# Fitting a minibinder to a bacterial toxin

The target is a bacterial toxin, or possibly one domain of it, and the binder is a 92-residue miniprotein.

Target sequence: MQKVDFNDVMVAINRGNILDIVHHPQRKKYPNQRIFIIQINQYAYLVPFIEDEEKIFLKTIYPSRKATKDYIINK

Starting binder: MNAAEKIYKYLKGKELSKEQQEKFEKLREHIKKGIAILPIEIDDKIRIIAPDYGNEEVDKLIKEFVKALRKAAKEIGFTAEDLKEFLKLFLQ

Computed backbone of the complex, before any changes:
């Protein structure tokens, strides 16, 4: 199985495969983070990011079974 | 003159000091070595998406680059798609 990296994420974003953008659910721990929900192949990935006026900093990549169900399979 | 050439000339000319040009050359070198950036329009603003490399110098260079590009876009009118084309030419 191939590991998804930031290059894969950047390609997906450039192709417009952003399924949603949501706030981080742990608002106290991560008060200024949002999350890209992106599709790579047939799977959804959560990519937390922080931002300022000029740049969006991608922090990490999580595969998500729930987001795959909610955004890809059930849609 | 296409939009990419207009962007390049604008950034080398009136709006950049020698110090700013040196910073953009450093950023160019980082991108050639594998720092990934992607210009995109989110929330009606041109921004740059990049991984958090944990490198304060790169982060500052990107922020200054975006500030200059936003100023240039106000002056000559270009989009994030035009910027993608510029970056391809800039990195040749």

The target site combines a helix carrying F6, M10, I13 and N14 with strands and a charged loop that include R34, F36 and E51 through K59. All structures and changes in binding here are computational predictions, unconfirmed by measurement. Edits are always to the binder, and each variant is compared with the template, the best design so far.

## The central strand and nearby loops

Binder I49 nestles among target M10, I13, I56 and L58, while binder K84 hydrogen-bonds to target N14. How does I49Y/K84Q affect the predicted favourability of binding?

It goes down sharply, and no reliable complex emerges. Tyrosine may be too bulky and polar for this hydrophobic patch, though K84Q could share the blame.

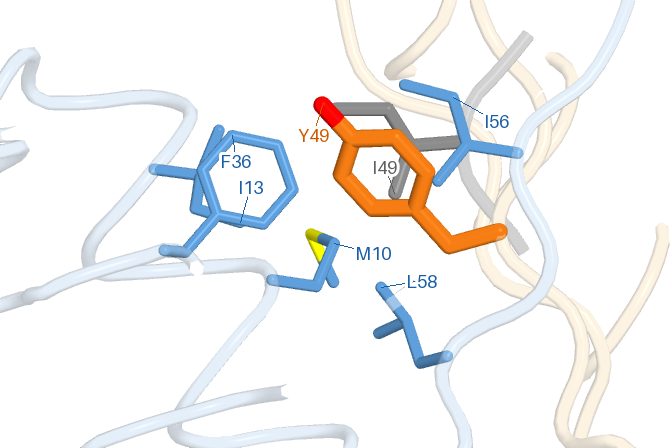
I49Y beside target M10, I13, I56 and L58, with the old side chain gray, the new one orange and target residues blue. Only one of the repeated predictions is pictured each time, with dashes for its possible hydrogen bonds; the discussion ignores those that don't recur across predictions.

Would I37V/I49V/A50E/D52L make the binder better? Binder I37 grazes target M10, I49 fills the hydrophobic patch, and the backbones of A50 and D52 pair with the target strand at I56 and L58. Binder D52 also forms a salt bridge with target K59.

Probably not; it looks far worse, with no dependable predicted pose. Valine may underfill the patch and leucine cannot form a salt bridge, but the effects are inseparable.

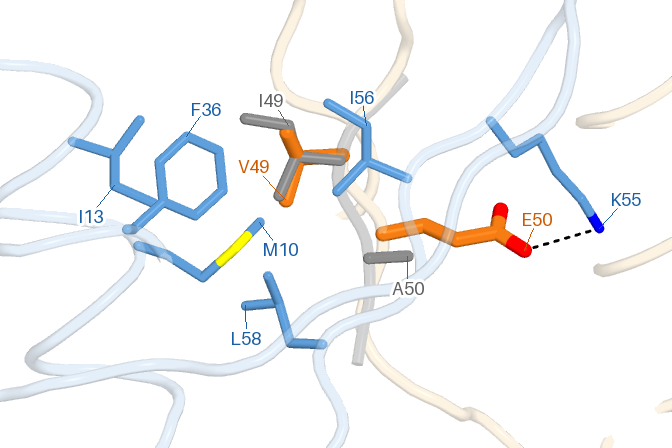
I49V and A50E near target M10, I13, I56 and L58.

Binder D43 forms a salt bridge with target R34, close to the like charge of target E51. Judge the D43E variant: does predicted binding drop?

No, it climbs, and this variant becomes the template. E43 has the same charged neighbours, and binder I62 gains contact with target F57. Glutamate's extra methylene may let it meet the arginine more comfortably.

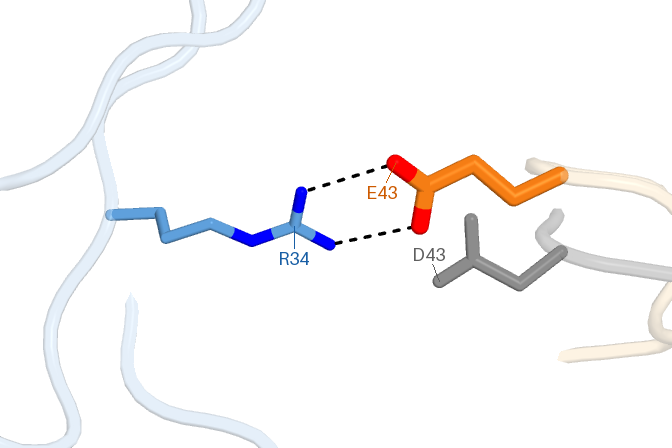
D43E beside target R34.

Binder I37 brushes target M10, I42 rests against target F36, I49 occupies the hydrophobic patch, and K63 touches target K55. If I37N/I42N/I49R/K63W were the only difference from the template, would predicted binding remain the same?

No, it would decrease greatly, leaving the binder without a credible placement. Burying arginine and replacing other isoleucines with polar asparagine are both plausible costs.

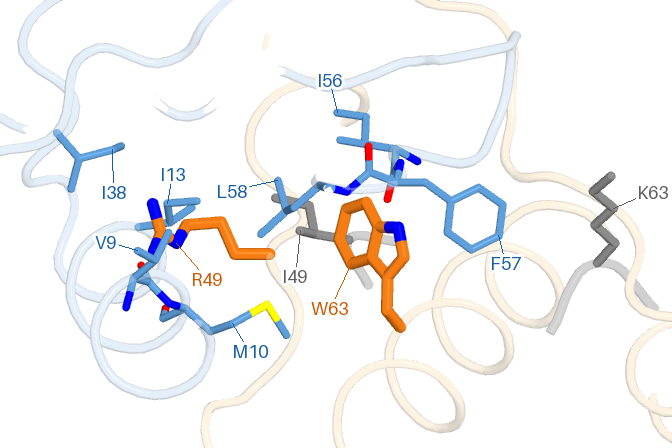
I49R and K63W overlaid on the template's pose, near target M10, I13, I56 and F57.

## The strand pairing around target F57

Binder A36 skims target N7 and M10, and Y53 has no lasting partner. Binder I48 and A50 make backbone hydrogen bonds to target E54, I56 and L58, with A50 also touching target F57. Would swapping the template for A36K/I48V/A50Q/Y53K improve our hit?

Yes, an improvement is predicted, and these edits join the template. The backbone pairing persists, K36 lies against target M10, and K53 reaches target F57. Binder E43, K45 and I62 gain target I21, E53 and K55 respectively, while binder I49 loses target M10 and binder D52 loses target K59. The lysines' long hydrocarbon stems may cover exposed hydrophobic surface, though no edit can be credited alone.

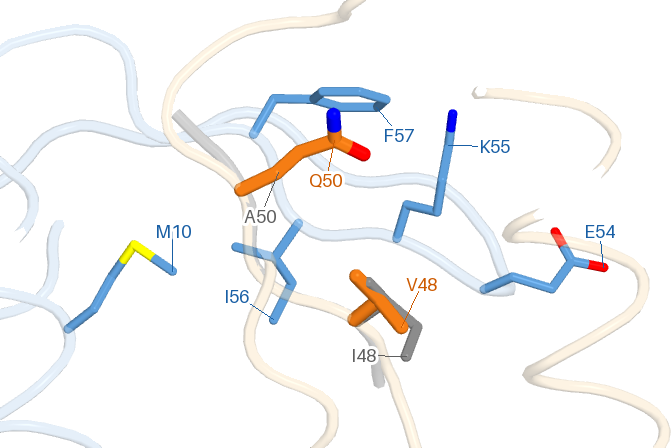
A50Q and I48V along target E54, K55, I56 and F57.

Binder K36 now touches target M10, V48 and Q50 pair with the target strand, and Q50 and K53 touch target F57. Should K36T/V48L/Q50A/K53T go into the affinity-maturation round?

No; it is predicted to undermine binding. The pairing survives and T36 adds a hydrogen bond to target N7, but T53 no longer holds target F57. Binder D52 recovers its salt bridge to target K59, while binder K45 loses its bridge to target E53. Reduced coverage of the phenylalanine may contribute.

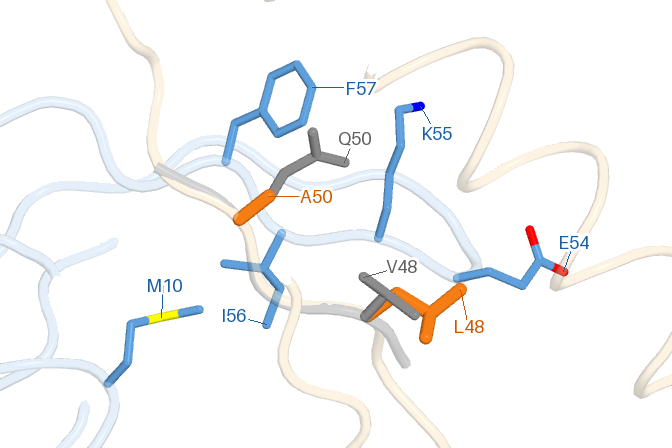
Q50A and V48L along target E54, K55, I56 and F57.

Binder P51 sits against target F6 and M10, and K53 against target F57. How does P51Y/K53L affect the computed favourability of binding?

It is essentially unaffected, so the template stays. Y51 keeps proline's partners and adds target L58, while L53 still covers target F57. This suggests that position 53 can serve through its hydrocarbon, without a charge.

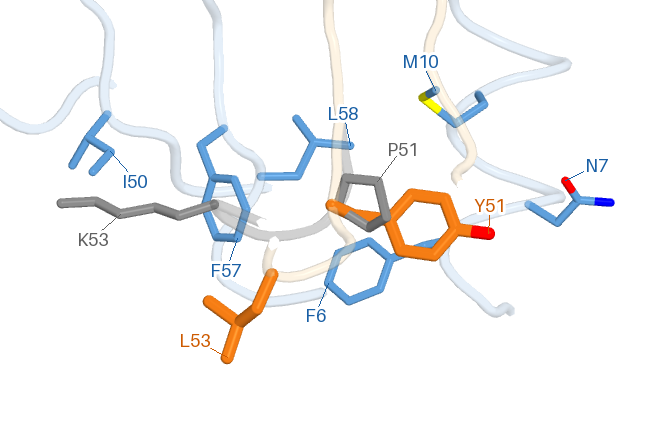
P51Y and K53L near target F6, M10, F57 and L58.

Binder I40 touches target I13, and binder E43, R47 and K63 form salt bridges with target R34, E51 and D52 respectively. Would I40F/E43Q/R47E/K63R make the binder better?

Probably not; predicted binding is far worse, and the pose is unresolved. Neutralising E43 and putting an acid beside the target's acidic loop would both spoil the charge matching, and phenylalanine may add crowding.

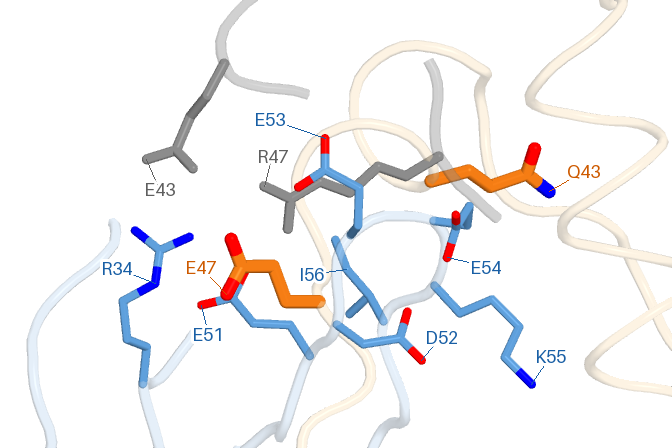
R47E and E43Q overlaid on the template's pose, near target R34, E51 and E54.

Binder Q50 pairs with target I56 and L58 and touches target F57, while binder D59 forms a salt bridge with target K55. Judge Q50N/D59Q: does predicted binding drop?

No, it holds steady, and the template is retained. N50 loses the backbone bond to target L58. Q59 gives up the salt bridge but touches both target K55 and F57, which may compensate.

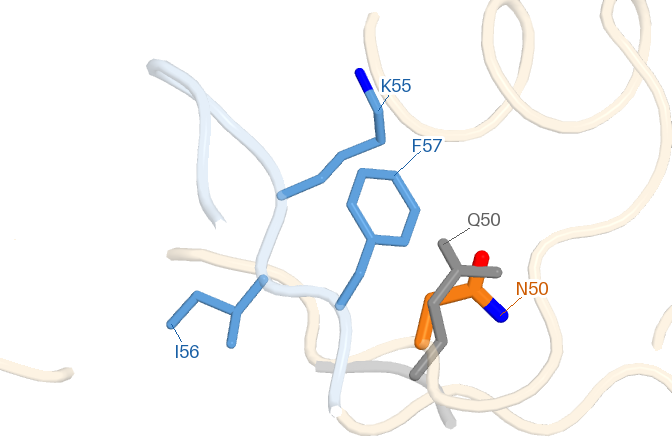
Q50N beside target K55, I56 and F57.

## The binder's helices and the charged rim

Neither V58 nor L87, both in binder helices, keeps a steady hold on the target. With V58I/L87H as the only difference, would predicted binding remain the same?

No, it would increase, making this the new template. I58 still has no regular partner, H87 only brushes target N14, and binder K63 loses its salt bridge to target D52. These contacts do not explain the gain; better packing within the binder is one possibility.

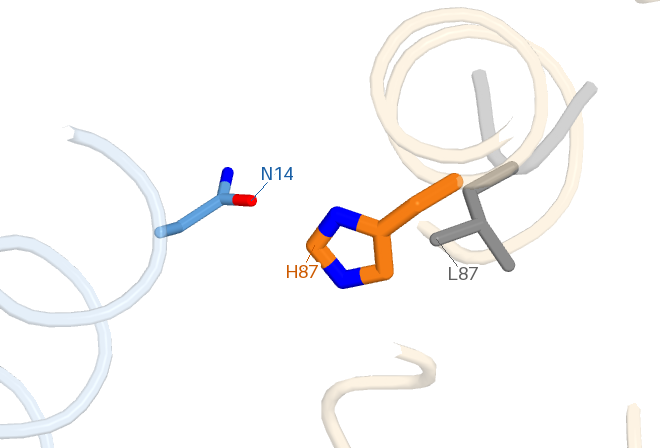
L87H near target N14.

Binder R47 forms a salt bridge with target E51, bonds to the backbone of target D52 and lies along target E53, E54 and I56. Binder K84 bonds to the backbone of target N14. Would switching to R47K/K84H improve our hit?

No, a setback is predicted. K47 keeps the bridge and hydrogen bond but loses target E53, while H84 adds a hydrogen bond to target N14. Binder Q50 loses its bond to target L58, and binder D59 its packing against target K55. Arginine's broad, flat head may suit the acidic loop better, though neither edit is tested alone.

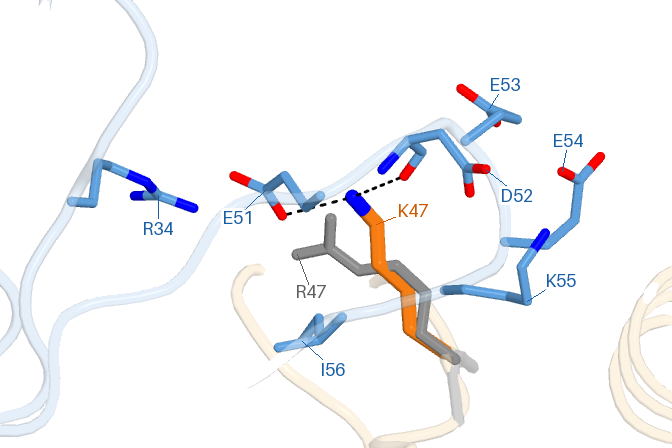
R47K beside target E51, D52, E53, E54 and I56.

Binder L38 lies against target M10, I13 and N14, and K84 also holds target N14. Binder E43 and D59 pair with the charges of target R34 and K55. Should L38I/E43T/D59K/K84H go forward for affinity maturation?

No; it appears to undermine binding severely, and the prediction settles on no trustworthy pose. Threonine removes a charge pair, K59 would face another lysine, and isoleucine's earlier branching may fit the target helix poorly.

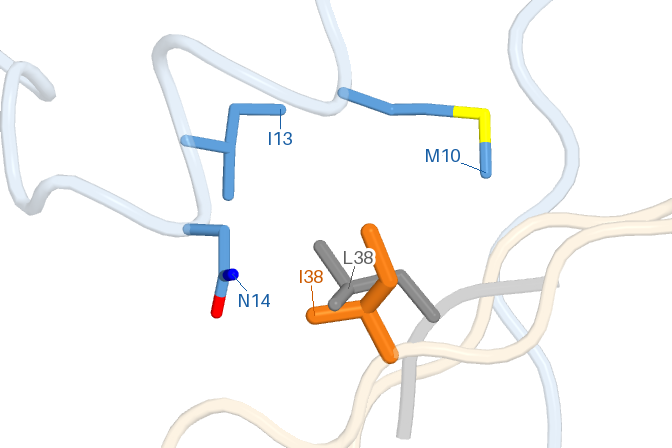
L38I overlaid on the template's pose, near target M10, I13 and N14.

Binder Q50 bonds to the backbones of target I56 and L58 and leans on target F57. How does Q50M affect the predicted favourability of binding?

It is about the same, and glutamine stays. Methionine preserves all these contacts, probably because the hydrogen bonds come from the main chain and need no side-chain amide.

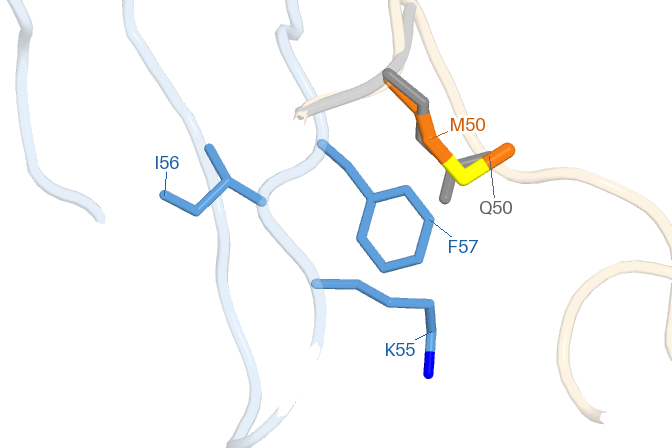
Q50M beside target K55, I56 and F57.

Binder E43 pairs with target R34, P51 touches target F6 and M10, and K67 grazes target E54. Binder D52 has a backbone bond to target L58 and a salt bridge to target K59. Would E43D/P51E/D52N/K67I make the binder better?

Probably not; it looks much worse in the prediction. D43 keeps its bridge, but E51 loses target M10, N52 loses both its bonds, and I67 finds no stable partner. A charge beside the hydrophobic helix face may loosen this end of the pairing, and the earlier D43E gain is also reversed.

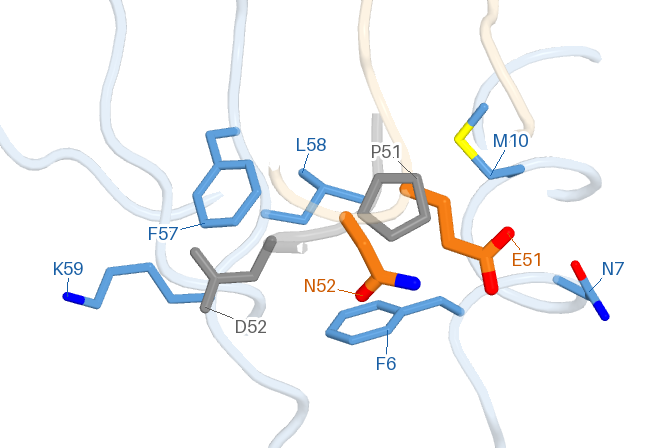
P51E and D52N near target F6, M10, L58 and K59.

## Both binder strands and their supports

Binder R47 grips the acidic loop at target E51, V48 and Q50 pair with the target strand, and R70 bonds to the backbone of target E53. Judge R47V/V48R/Q50E/R70H: does predicted binding drop?

Yes, steeply, with no convincing docked arrangement. Valine cannot reproduce the polar contacts of R47, and an arginine one position along would probably point to the sheet's opposite face.

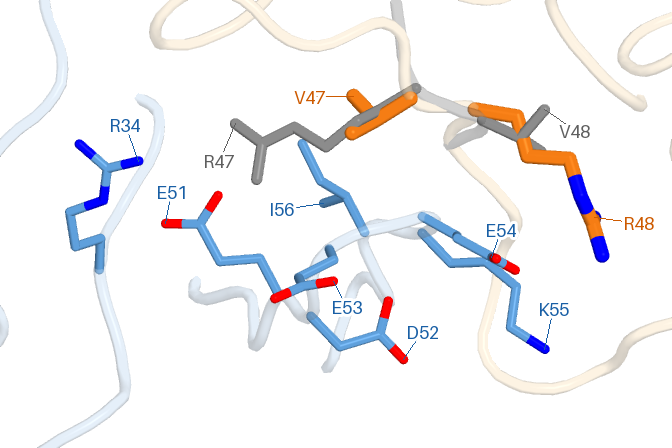
R47V and V48R near target E51, D52, E53, E54 and I56.

Binder I46 has no steady target partner, Q50 pairs with the target strand, K84 bonds to target N14, and H87 grazes that same asparagine. Would predicted binding remain the same with I46P/Q50A/K84R/H87A?

No, it would decrease greatly, and the binding geometry becomes uncertain. Proline lacks a backbone NH and may disrupt the binder's strand. Alanine at 50 is a less likely cause, since earlier designs dock with it.

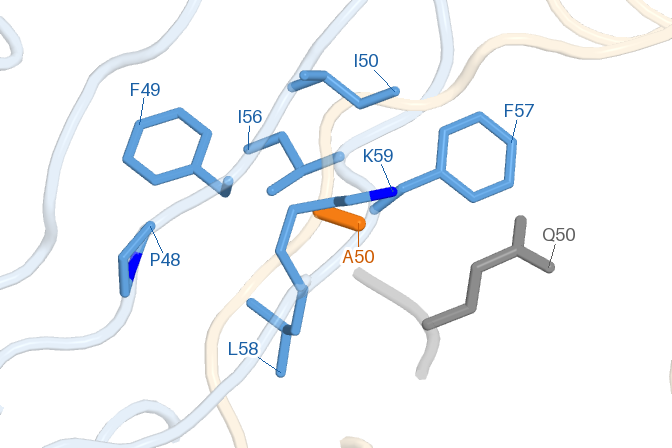
Q50A overlaid on the template's pose, near target I56, F57 and L58.

Binder I40 touches target I13, I42 skims target I18, I21 and I56, E43 pairs with target R34, and R70 bonds to target E53. Would moving to I40V/I42T/E43D/R70Q improve our hit?

No, a large setback is predicted. D43 and Q70 keep their bonds, but V40 and T42 make only glancing contacts, and binder Q50 loses target F57 and L58. Smaller side chains may leave the hydrophobic surface underfilled, on top of the cost of reversing D43E.

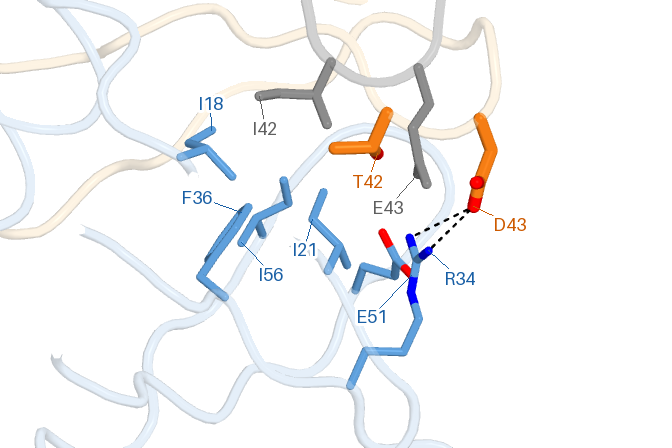
I42T and E43D near target I21, R34, E51 and I56.

Binder I37, in a loop, only brushes target M10. Should I37L enter the affinity-maturation round?

No; it is predicted to weaken binding greatly. Leucine brushes target M10 just as lightly, and binder D59 loses its packing against target K55, which hardly explains so large a fall. Isoleucine's shape may support the binder's own fold. Its replacement could therefore also have hurt the earlier variants that combine edits at 37 and 49.

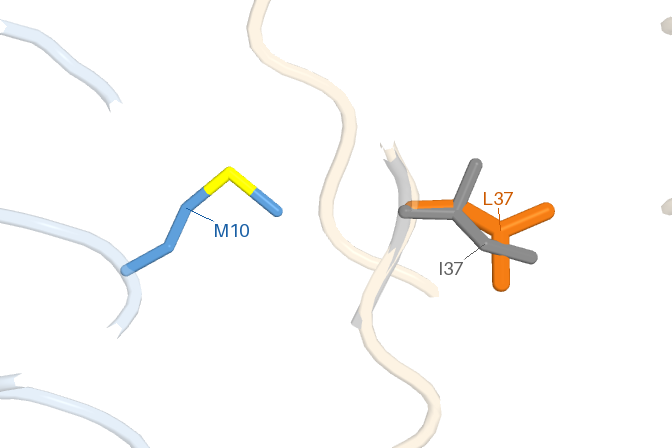
I37L near target M10.

Binder L38 covers target M10, I13 and N14, I40 touches target I13, I42 skims target I18, I21 and I56, and K84 bonds to the backbone of target N14. How does L38E/I40V/I42M/K84D affect the predicted favourability of binding?

It goes down sharply. M42 gains packing against target F36 and I56, and D84 still finds a hydrogen bond to target N14. However, E38 keeps only that asparagine and V40 loses contact. Uncovering target M10 and I13 is a likely cost.

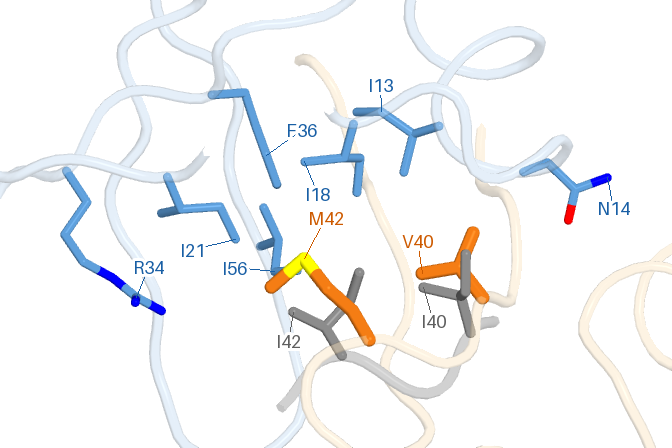
I42M and I40V near target I13, I21, F36 and I56.

## What this surface asks of a binder

The best design is the V58I/L87H variant, which also carries D43E and A36K/I48V/A50Q/Y53K. It is predicted to bind far better than the start, with a confidently modelled interface.

Final binder: MNAAEKIYKYLKGKELSKEQQEKFEKLREHIKKGIKILPIEIEDKIRVIQPDKGNEEIDKLIKEFVKALRKAAKEIGFTAEDLKEFHKLFLQ

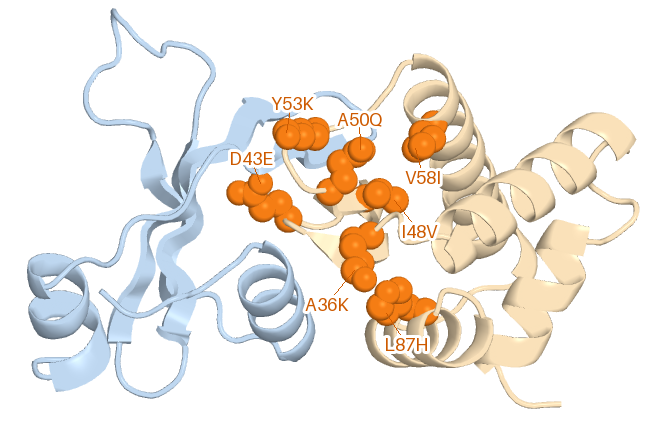
The whole final complex, with the target pale blue, the binder pale orange and side chains that differ from the start as orange spheres.

The predictions favor a binder strand whose backbone, at 48, 50 and 52, pairs with target E54, I56 and L58. Beside it, they favor hydrophobic side chains: binder L38, I40 and I49 around target I13 and its nonpolar neighbours, and proline or possibly tyrosine at 51 against target F6 and M10. Binder position 50 accepts glutamine or methionine, while 53 appears to suit a side chain long enough to reach target F57.

At the rim, they favor glutamate over aspartate at binder 43 for target R34, arginine at 47 for the acidic loop around target E51, and lysine at 84 for target N14. The salt bridges from binder 59 and 63 seem less essential.

Most of these preferences are inferred from combined edits. They argue against charging or shrinking the hydrophobic contacts, reversing the rim's charges, or putting proline in the pairing strand. Binder I37 is also best kept, since even leucine there brings a large predicted loss despite how little it touches the target.